Substitutions in a nanobody against an Omp19-domain protein

The target is a Methylobacteriaceae protein containing an alkaline proteinase inhibitor/outer membrane lipoprotein Omp19 domain, and the sequence used may be just one domain of it. The site centres on a loop, together with an adjoining strand and a helical stretch near the N-terminus. The binder is a 113-residue nanobody.

Target sequence: MVATGRSSVVGSWNATDAAGSCKVSLSSTPSLDLYKASAAGCGNKDLAKVSAWDFRDGEVYLYQPGGTVTARLRQAGGGLEGALSKSGAQLSMAR

Starting nanobody: DVQLVESGGGLVQPGGSLRLSCAASESIDSDDLMAWYRQGPGEQRELVAVINDEGLTDYADSVKGRFTISRDNAKNMVYLLMSNLRPEDTAVYYCNRVGHDPWGQGTQVTVSS

This is the structural model for those sequences.
Amino acid sequence: MVATGRSSVVGSWNATDAAGSCKVSLSSTPSLDLYKASAAGCGNKDLAKVSAWDFRDGEVYLYQPGGTVTARLRQAGGGLEGALSKSGAQLSMAR
Amino acid sequence: DVQLVESGGGLVQPGGSLRLSCAASESIDSDDLMAWYRQGPGEQRELVAVINDEGLTDYADSVKGRFTISRDNAKNMVYLLMSNLRPEDTAVYYCNRVGHDPWGQGTQVTVSS
């Protein structure tokens, strides 16, 4: 079974970066040509602005208002791993 | 390889209504958003409405409250009910899966008195 579908990553995630941990929710609700996302309690200012997400080529893209990519995350070991686009710092999400 | 065929366009008066249909040649992947787009003369194609496999929707501000997207997964159909039409809604309307090529021929909607 290939774990590559958008539905496999929908839900609430605990996001961790250098600024600490917070919650990022990925929903199946459309936001025009993207999906609605939200972030709560994030210390990183860019991560805190996340409002939408998309699933492309097996990766999760997190977006701020206006369409700026905040992070691109690959599926890894039941979680998501990647880097914050602005700083290059590591971002991981687990649940 | 999903093929999509738009139909239901026509000439209507301002304030009128039309229902567009989009027939898919096979089942749409549950991970795909289905959408209606439109392109007016000399304009870029713009997103009008989207619907996911569960029936949740979103709309461009210019059509919110007047247009309704819906789908029938058993029949592989997507619909756009357009109400209270205005001259600025005149365009070729296209149905597609978000982020996919190629495009169908579209269906012309003309709103004129």

Numbering is sequential along each chain and follows no antibody scheme. All structures and effects here come from computation, not experiment.

At the start, the nanobody's CDR2 lies along the target loop from Ser28 to Leu32, helped by framework Leu47. CDR1 reaches target Gly5, Arg6, Pro30, Asp33 and Tyr35, while Val98 of CDR3 rests on target Asp33. Substitutions are always in the nanobody, and each design is made from the best so far, the parent.

D32T+N52K is expected to weaken the complex, and the design cannot be placed reliably on the target. In the parent, Asp32 of CDR1 only grazes target Tyr35, whereas Asn52 of CDR2 hydrogen-bonds to the backbone of target Ser28 and lies against Pro30. A long lysine may overshoot that backbone, though the two changes are not separated here.

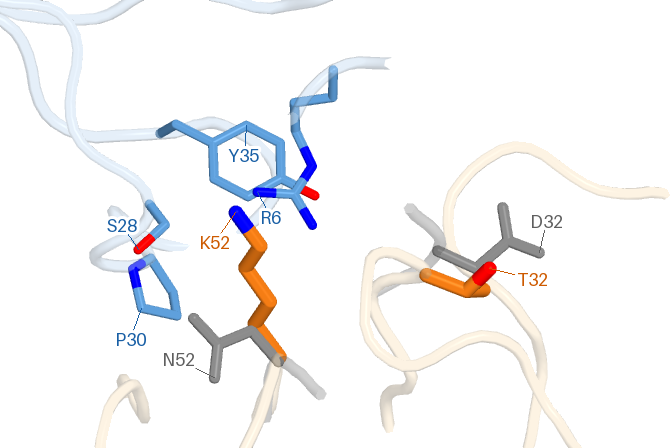
D32T+N52K laid onto the parent's pose, with old side chains gray, new ones orange, and target Arg6, Ser28, Pro30 and Tyr35 blue. The close-ups each come from a single predicted structure, whose polar contacts are dashed; the discussion ignores those that don't recur across predictions.

Against the target, the S30P+L56D form is predicted to perform better than the parent. Position 30 in CDR1 has no lasting contact as serine or proline. In CDR2, Leu56 covers target Thr29 and Pro30, while Asp56 keeps only Pro30, so the contacts do not explain the gain. Proline might stiffen CDR1, or aspartate might suit a partly exposed position. This design becomes the parent.

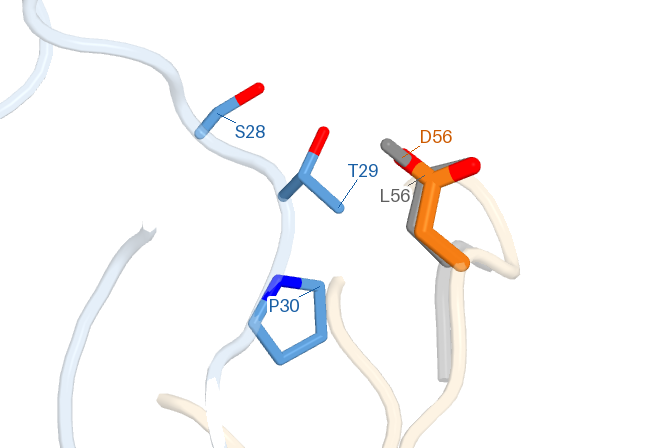
L56D beside target Ser28, Thr29 and Pro30.

In comparison to the parent, the binder carrying D31L+D56H shows a large predicted loss of affinity, with no dependable pose. Asp31 of CDR1 lies against target Arg6 and forms backbone hydrogen bonds with Arg6 and Tyr35. Leucine removes a negative charge beside that arginine, a plausible cost, but the histidine replacing Asp56 next to target Pro30 could also contribute.

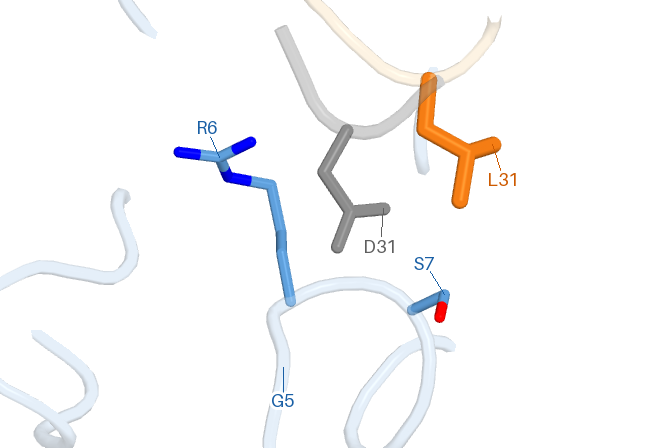
D31L laid onto the parent's pose, near target Gly5, Arg6 and Ser7.

Upon D58G, the complex is predicted to form far less readily, and the binding mode becomes uncertain. Asp58 of CDR2 sits against target Pro30 and Leu32 and hydrogen-bonds to the Leu32 backbone. Glycine has no side chain for either job, which suggests that this aspartate anchors the loop.

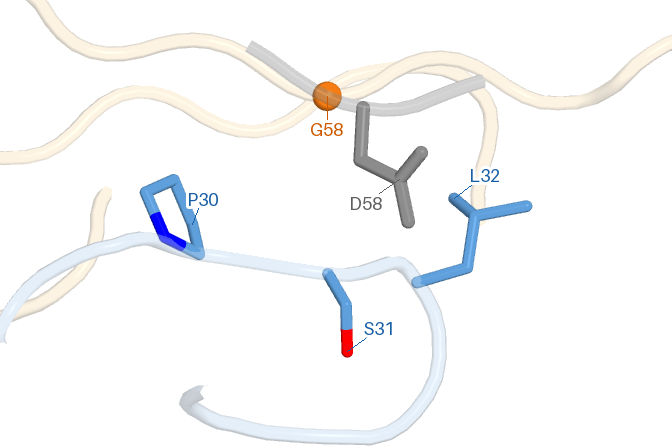
D58G with target Pro30, Ser31 and Leu32.

D32W+V50F is expected to weaken the complex severely, leaving no well-defined pose. Nanobody Asp32 merely brushes target Arg6, but Val50 of CDR2 fits against target Pro30 and Leu32. A phenyl ring probably crowds that hydrophobic contact, although the bulky tryptophan may share the blame.

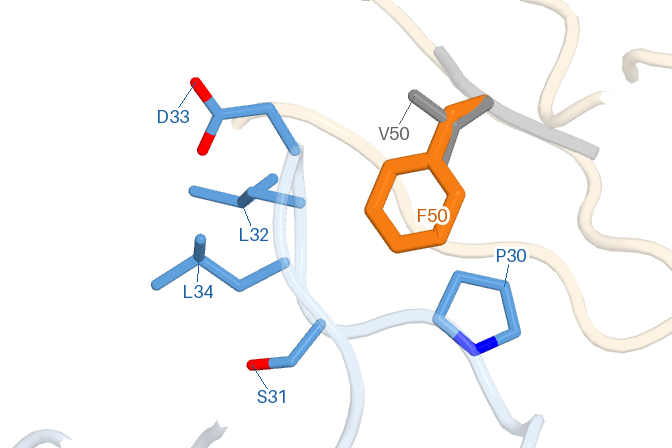
V50F laid onto the parent's pose, against the target loop from Pro30 to Leu34.

The V50L+Y59M form is predicted to perform much worse than the parent and also lacks a credible pose. Tyr59 of CDR2 has only a marginal contact with target Leu32. Leucine keeps position 50 hydrophobic but is longer than valine and branches differently, so the fit against target Pro30 and Leu32 may be tight. An effect of Met59 cannot be excluded.

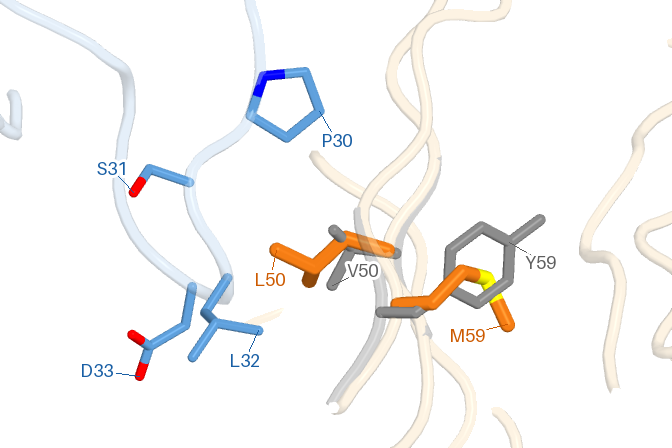
V50L+Y59M laid onto the parent's pose, with target Pro30, Ser31, Leu32 and Asp33.

Relative to the parent, the binder carrying D56L+D58Y shows a steep drop in computed affinity, and its placement is unresolved. Leucine at 56, beside target Pro30, was accommodated in the starting nanobody. Suspicion therefore falls on Tyr58, which puts a large ring where aspartate bonds to the backbone of target Leu32.

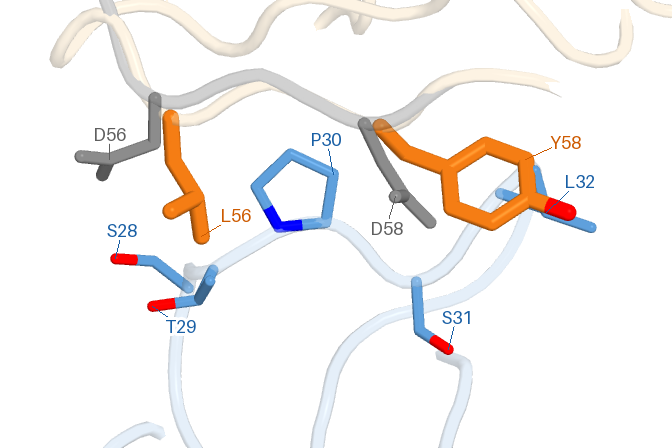
D56L+D58Y laid onto the parent's pose, along target Ser28 to Leu32.

With L33F+D58K, the modelled complex forms much less readily and has no trustworthy geometry. Two contacts change at once. Leu33 of CDR1, seated against target Pro30 and Tyr35, gains bulk, and Asp58 becomes a long cation that cannot accept a hydrogen bond from the target backbone. Either might be enough.

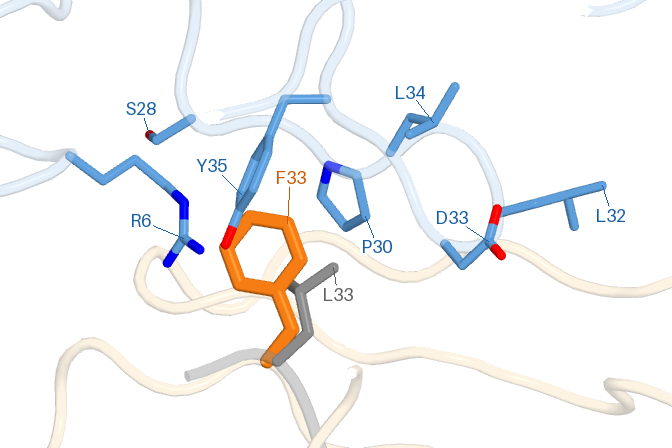
L33F laid onto the parent's pose, among target residues including Pro30, Leu32 and Tyr35.

H100K is expected to leave the complex essentially unchanged. Neither histidine nor lysine at this CDR3 position keeps a contact with the target. Nanobody Leu47 picks up target Asp33, with no evident benefit, and the parent is retained.

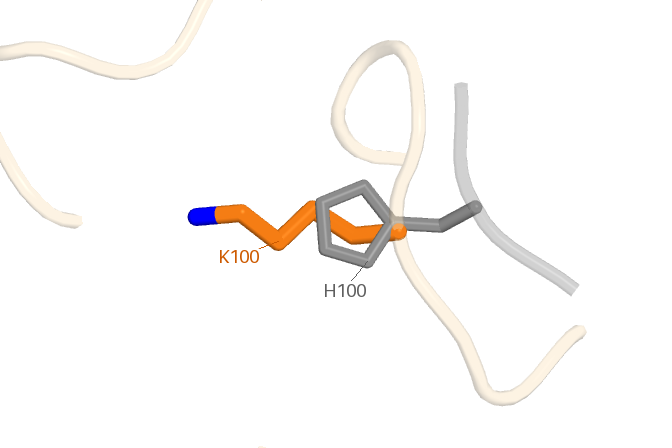
H100K, with no target residue close enough to be drawn.

Against the target, the D58E form is predicted to fare far worse than the parent, with no reliable pose. Glutamate keeps the charge and adds just one methylene. The fit against target Pro30 and the hydrogen bond to the Leu32 backbone thus appear to need the short reach of aspartate.

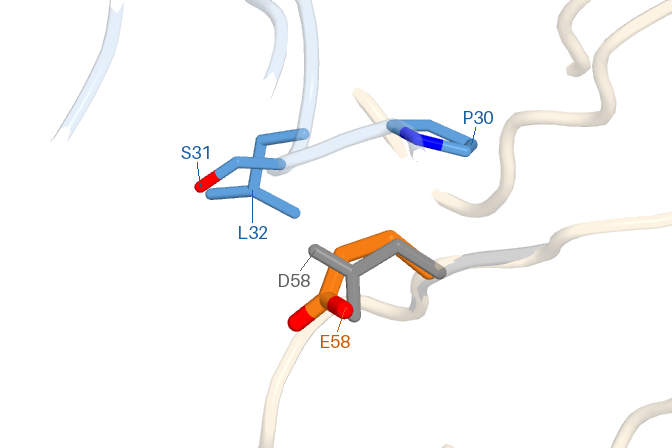
D58E laid onto the parent's pose, next to target Pro30, Ser31 and Leu32.

Compared with the parent, the binder carrying N52R shows a major loss of predicted affinity and cannot be positioned with confidence. Arginine can donate hydrogen bonds, but it is presumably too long to replace the compact nanobody asparagine between target Pro30 and the Ser28 backbone. This agrees with the earlier lysine design.

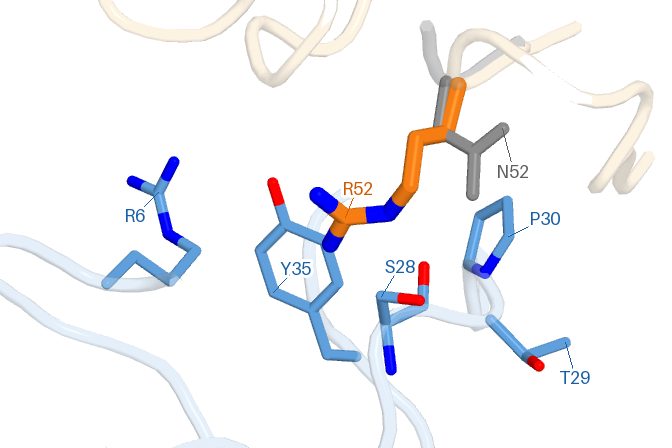
N52R laid onto the parent's pose, near target Ser28, Thr29 and Pro30.

Upon D56E, the complex is predicted to form about as readily. Nanobody Asp56 touches only target Pro30, while glutamate also reaches Thr29 and hydrogen-bonds to it. An exposed hydrogen bond may gain little over one to water, especially if it ties down a flexible side chain. The parent keeps Asp56.

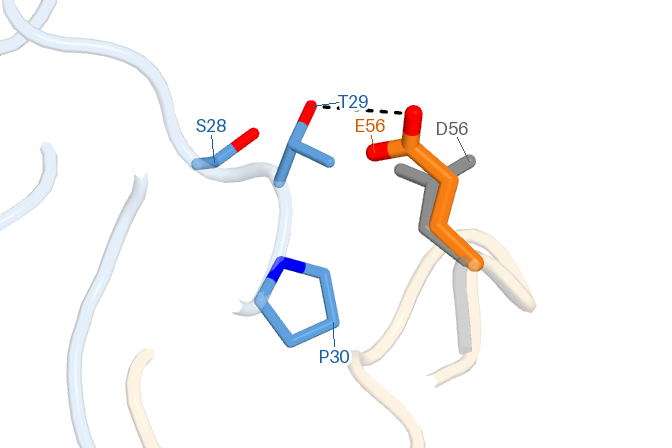
D56E alongside target Ser28, Thr29 and Pro30.

G99K is expected to strengthen the complex greatly. Gly99 of CDR3 has no persistent contact, whereas lysine lies against target Asp33 and forms a salt bridge with target Asp54, on a strand. Nanobody Leu47 also gains Asp33. A long, positive side chain suits this acidic patch and extends the interface, which probably accounts for the gain. This design is the new parent.

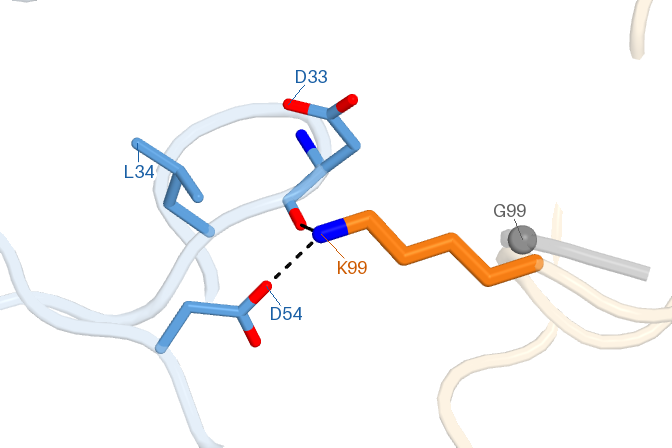
G99K with target Asp33, Leu34 and Asp54.

The L33S+Y59V form is predicted to perform far worse than the parent. Nanobody Ser33 hydrogen-bonds to target Tyr35 but gives up the leucine's packing against that ring and Pro30. Val59, like the tyrosine, scarcely touches target Leu32. Nanobody Asp31 loses its backbone hydrogen bond to Tyr35, while gaining contact with target Gly5 and bonds to the backbones of Arg6 and Ser7. The new polar contacts apparently fail to compensate, though Val59 may contribute to the loss.

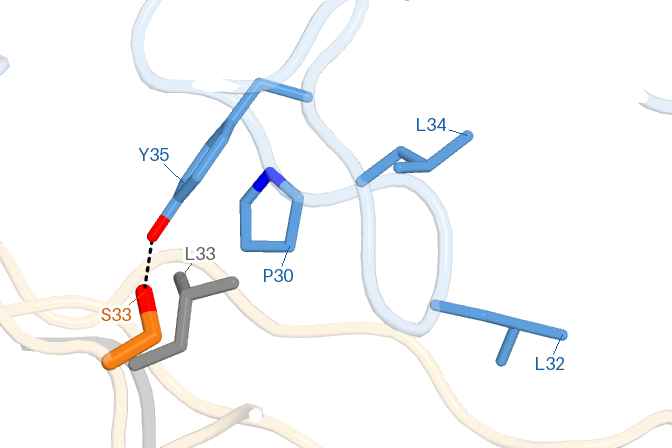
L33S with target Pro30, Leu32, Leu34 and Tyr35.

In comparison to the parent, the binder carrying L33I shows a large loss of computed affinity. Isoleucine still meets target Pro30 and Tyr35, yet nanobody Asp31 again loses its backbone hydrogen bond to Tyr35. Branching at the beta carbon may nudge CDR1 out of position, so shape seems to matter here as well as hydrophobicity.

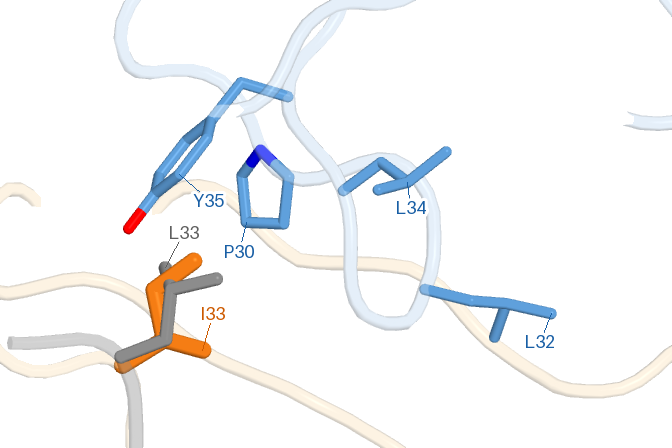
L33I against target Pro30, Leu32, Leu34 and Tyr35.

Upon M34V+H100K, the complex is predicted to form more readily. Neither position 34 in CDR1 nor 100 in CDR3 holds a target contact before or after, so the contacts offer no explanation. H100K alone was neutral, hinting at an internal effect of Val34, but that comparison was made without Lys99. Both substitutions pass into the parent.

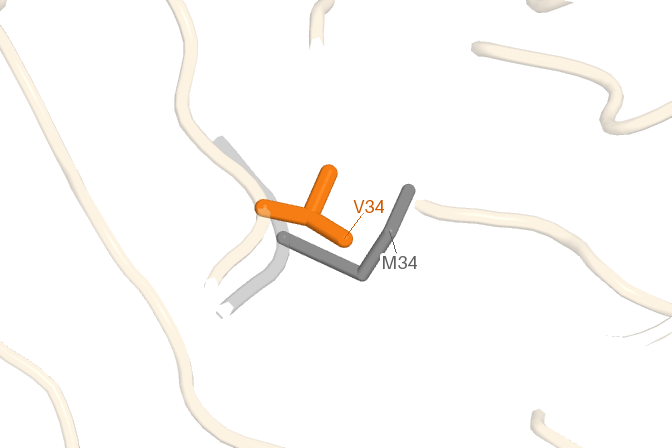
M34V, with no target residue near enough to be drawn.

K99Y is expected to weaken the complex. Nanobody Tyr99 still lies against target Asp33 and adds a hydrogen bond to it, but the salt bridge to Asp54 is gone. A neutral donor seems only a partial replacement for the charge, and Lys99 stays.

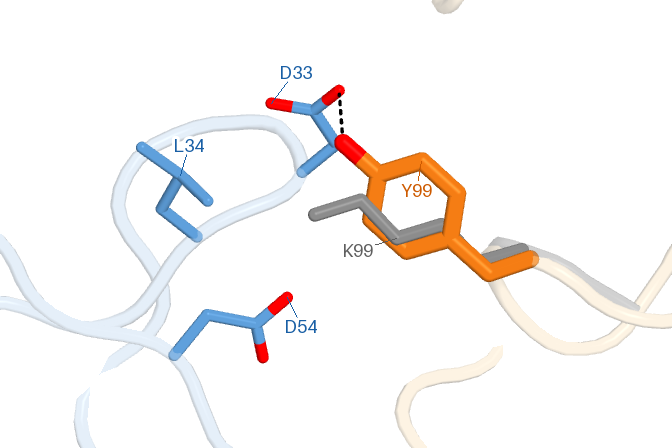
K99Y with target Asp33, Leu34 and Asp54.

Against the target, the D56L+K99G form is predicted to do much worse than the parent. Nanobody Leu56 packs against target Thr29 and Pro30, which Asp56 now only skims, and nanobody Asp58 gains contact with Pro30 and Leu32. Gly99, however, loses both the Asp33 contact and the Asp54 salt bridge. Given the earlier effect of G99K alone, this is the likelier cause.

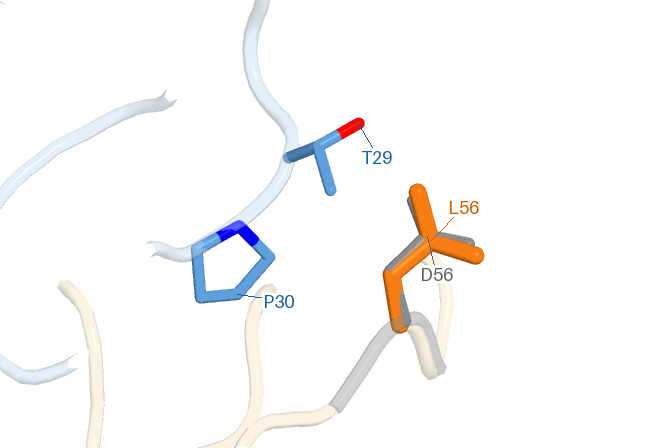
D56L next to target Thr29 and Pro30.

Relative to the parent, the binder carrying L33A+Y59M shows a sharp fall in predicted affinity, and no convincing pose emerges. Alanine is probably too small to fill the leucine's place against target Pro30 and Tyr35. Nanobody Tyr59 hardly touches target Leu32, but it is never substituted alone, so its share remains unknown.

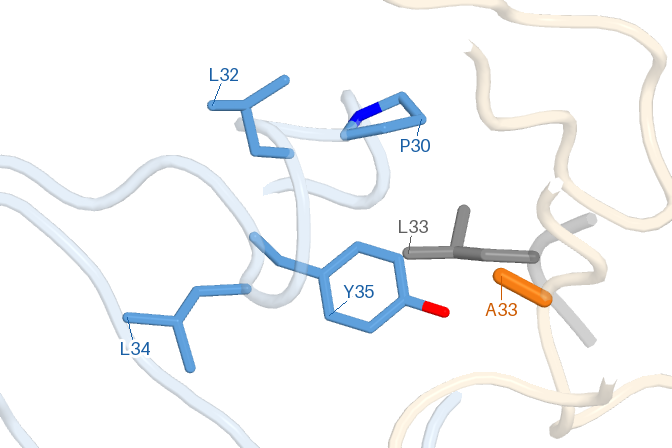
L33A laid onto the parent's pose, near target Pro30, Leu32, Leu34 and Tyr35.

The best design overall carries S30P+M34V+L56D+G99K+H100K. It is predicted to bind far better than the starting nanobody, with moderate confidence in the modelled interface.

Final nanobody: DVQLVESGGGLVQPGGSLRLSCAASESIDPDDLVAWYRQGPGEQRELVAVINDEGDTDYADSVKGRFTISRDNAKNMVYLLMSNLRPEDTAVYYCNRVKKDPWGQGTQVTVSS

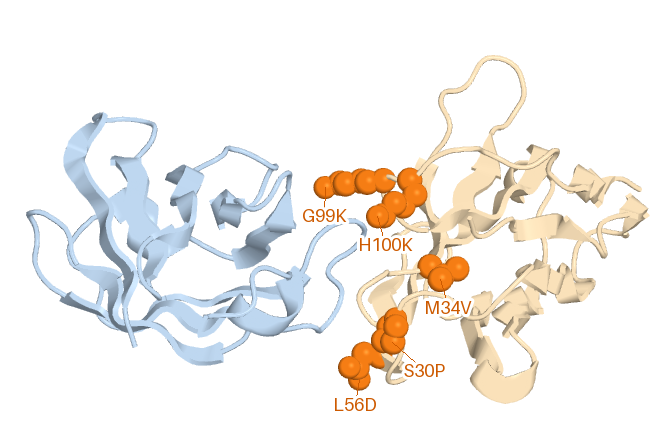
The final complex, with the target pale blue, the nanobody pale orange, and side chains that differ from the start as orange spheres.

For this target, the predictions favor compact side chains fitted closely around the loop. Nanobody Leu33 and Val50 pack against target Pro30, with Leu33 also meeting Tyr35, and Val50 and Leu47 covering Leu32. Short polar residues read the target backbone: Asn52 at Ser28 and Asp58 at Leu32. Asp31 adds backbone hydrogen bonds with target Arg6 and Tyr35. In CDR3, Val98 rests on target Asp33, and position 99 is best served by a long cation, with lysine reaching Asp54 for the clearest predicted gain.

The models argue against lengthening Asn52, replacing Asp58 even with glutamate, reshaping Leu33 even to isoleucine, or removing the charge at 99. Enlarging Val50 and making Asp31 hydrophobic also look unfavorable, though both are seen only in pairs. Position 56 accepts either acidic residue, and Pro30, Val34 and Lys100 of the nanobody are worth keeping as parts of favorable pairs, although none makes a steady contact with the target.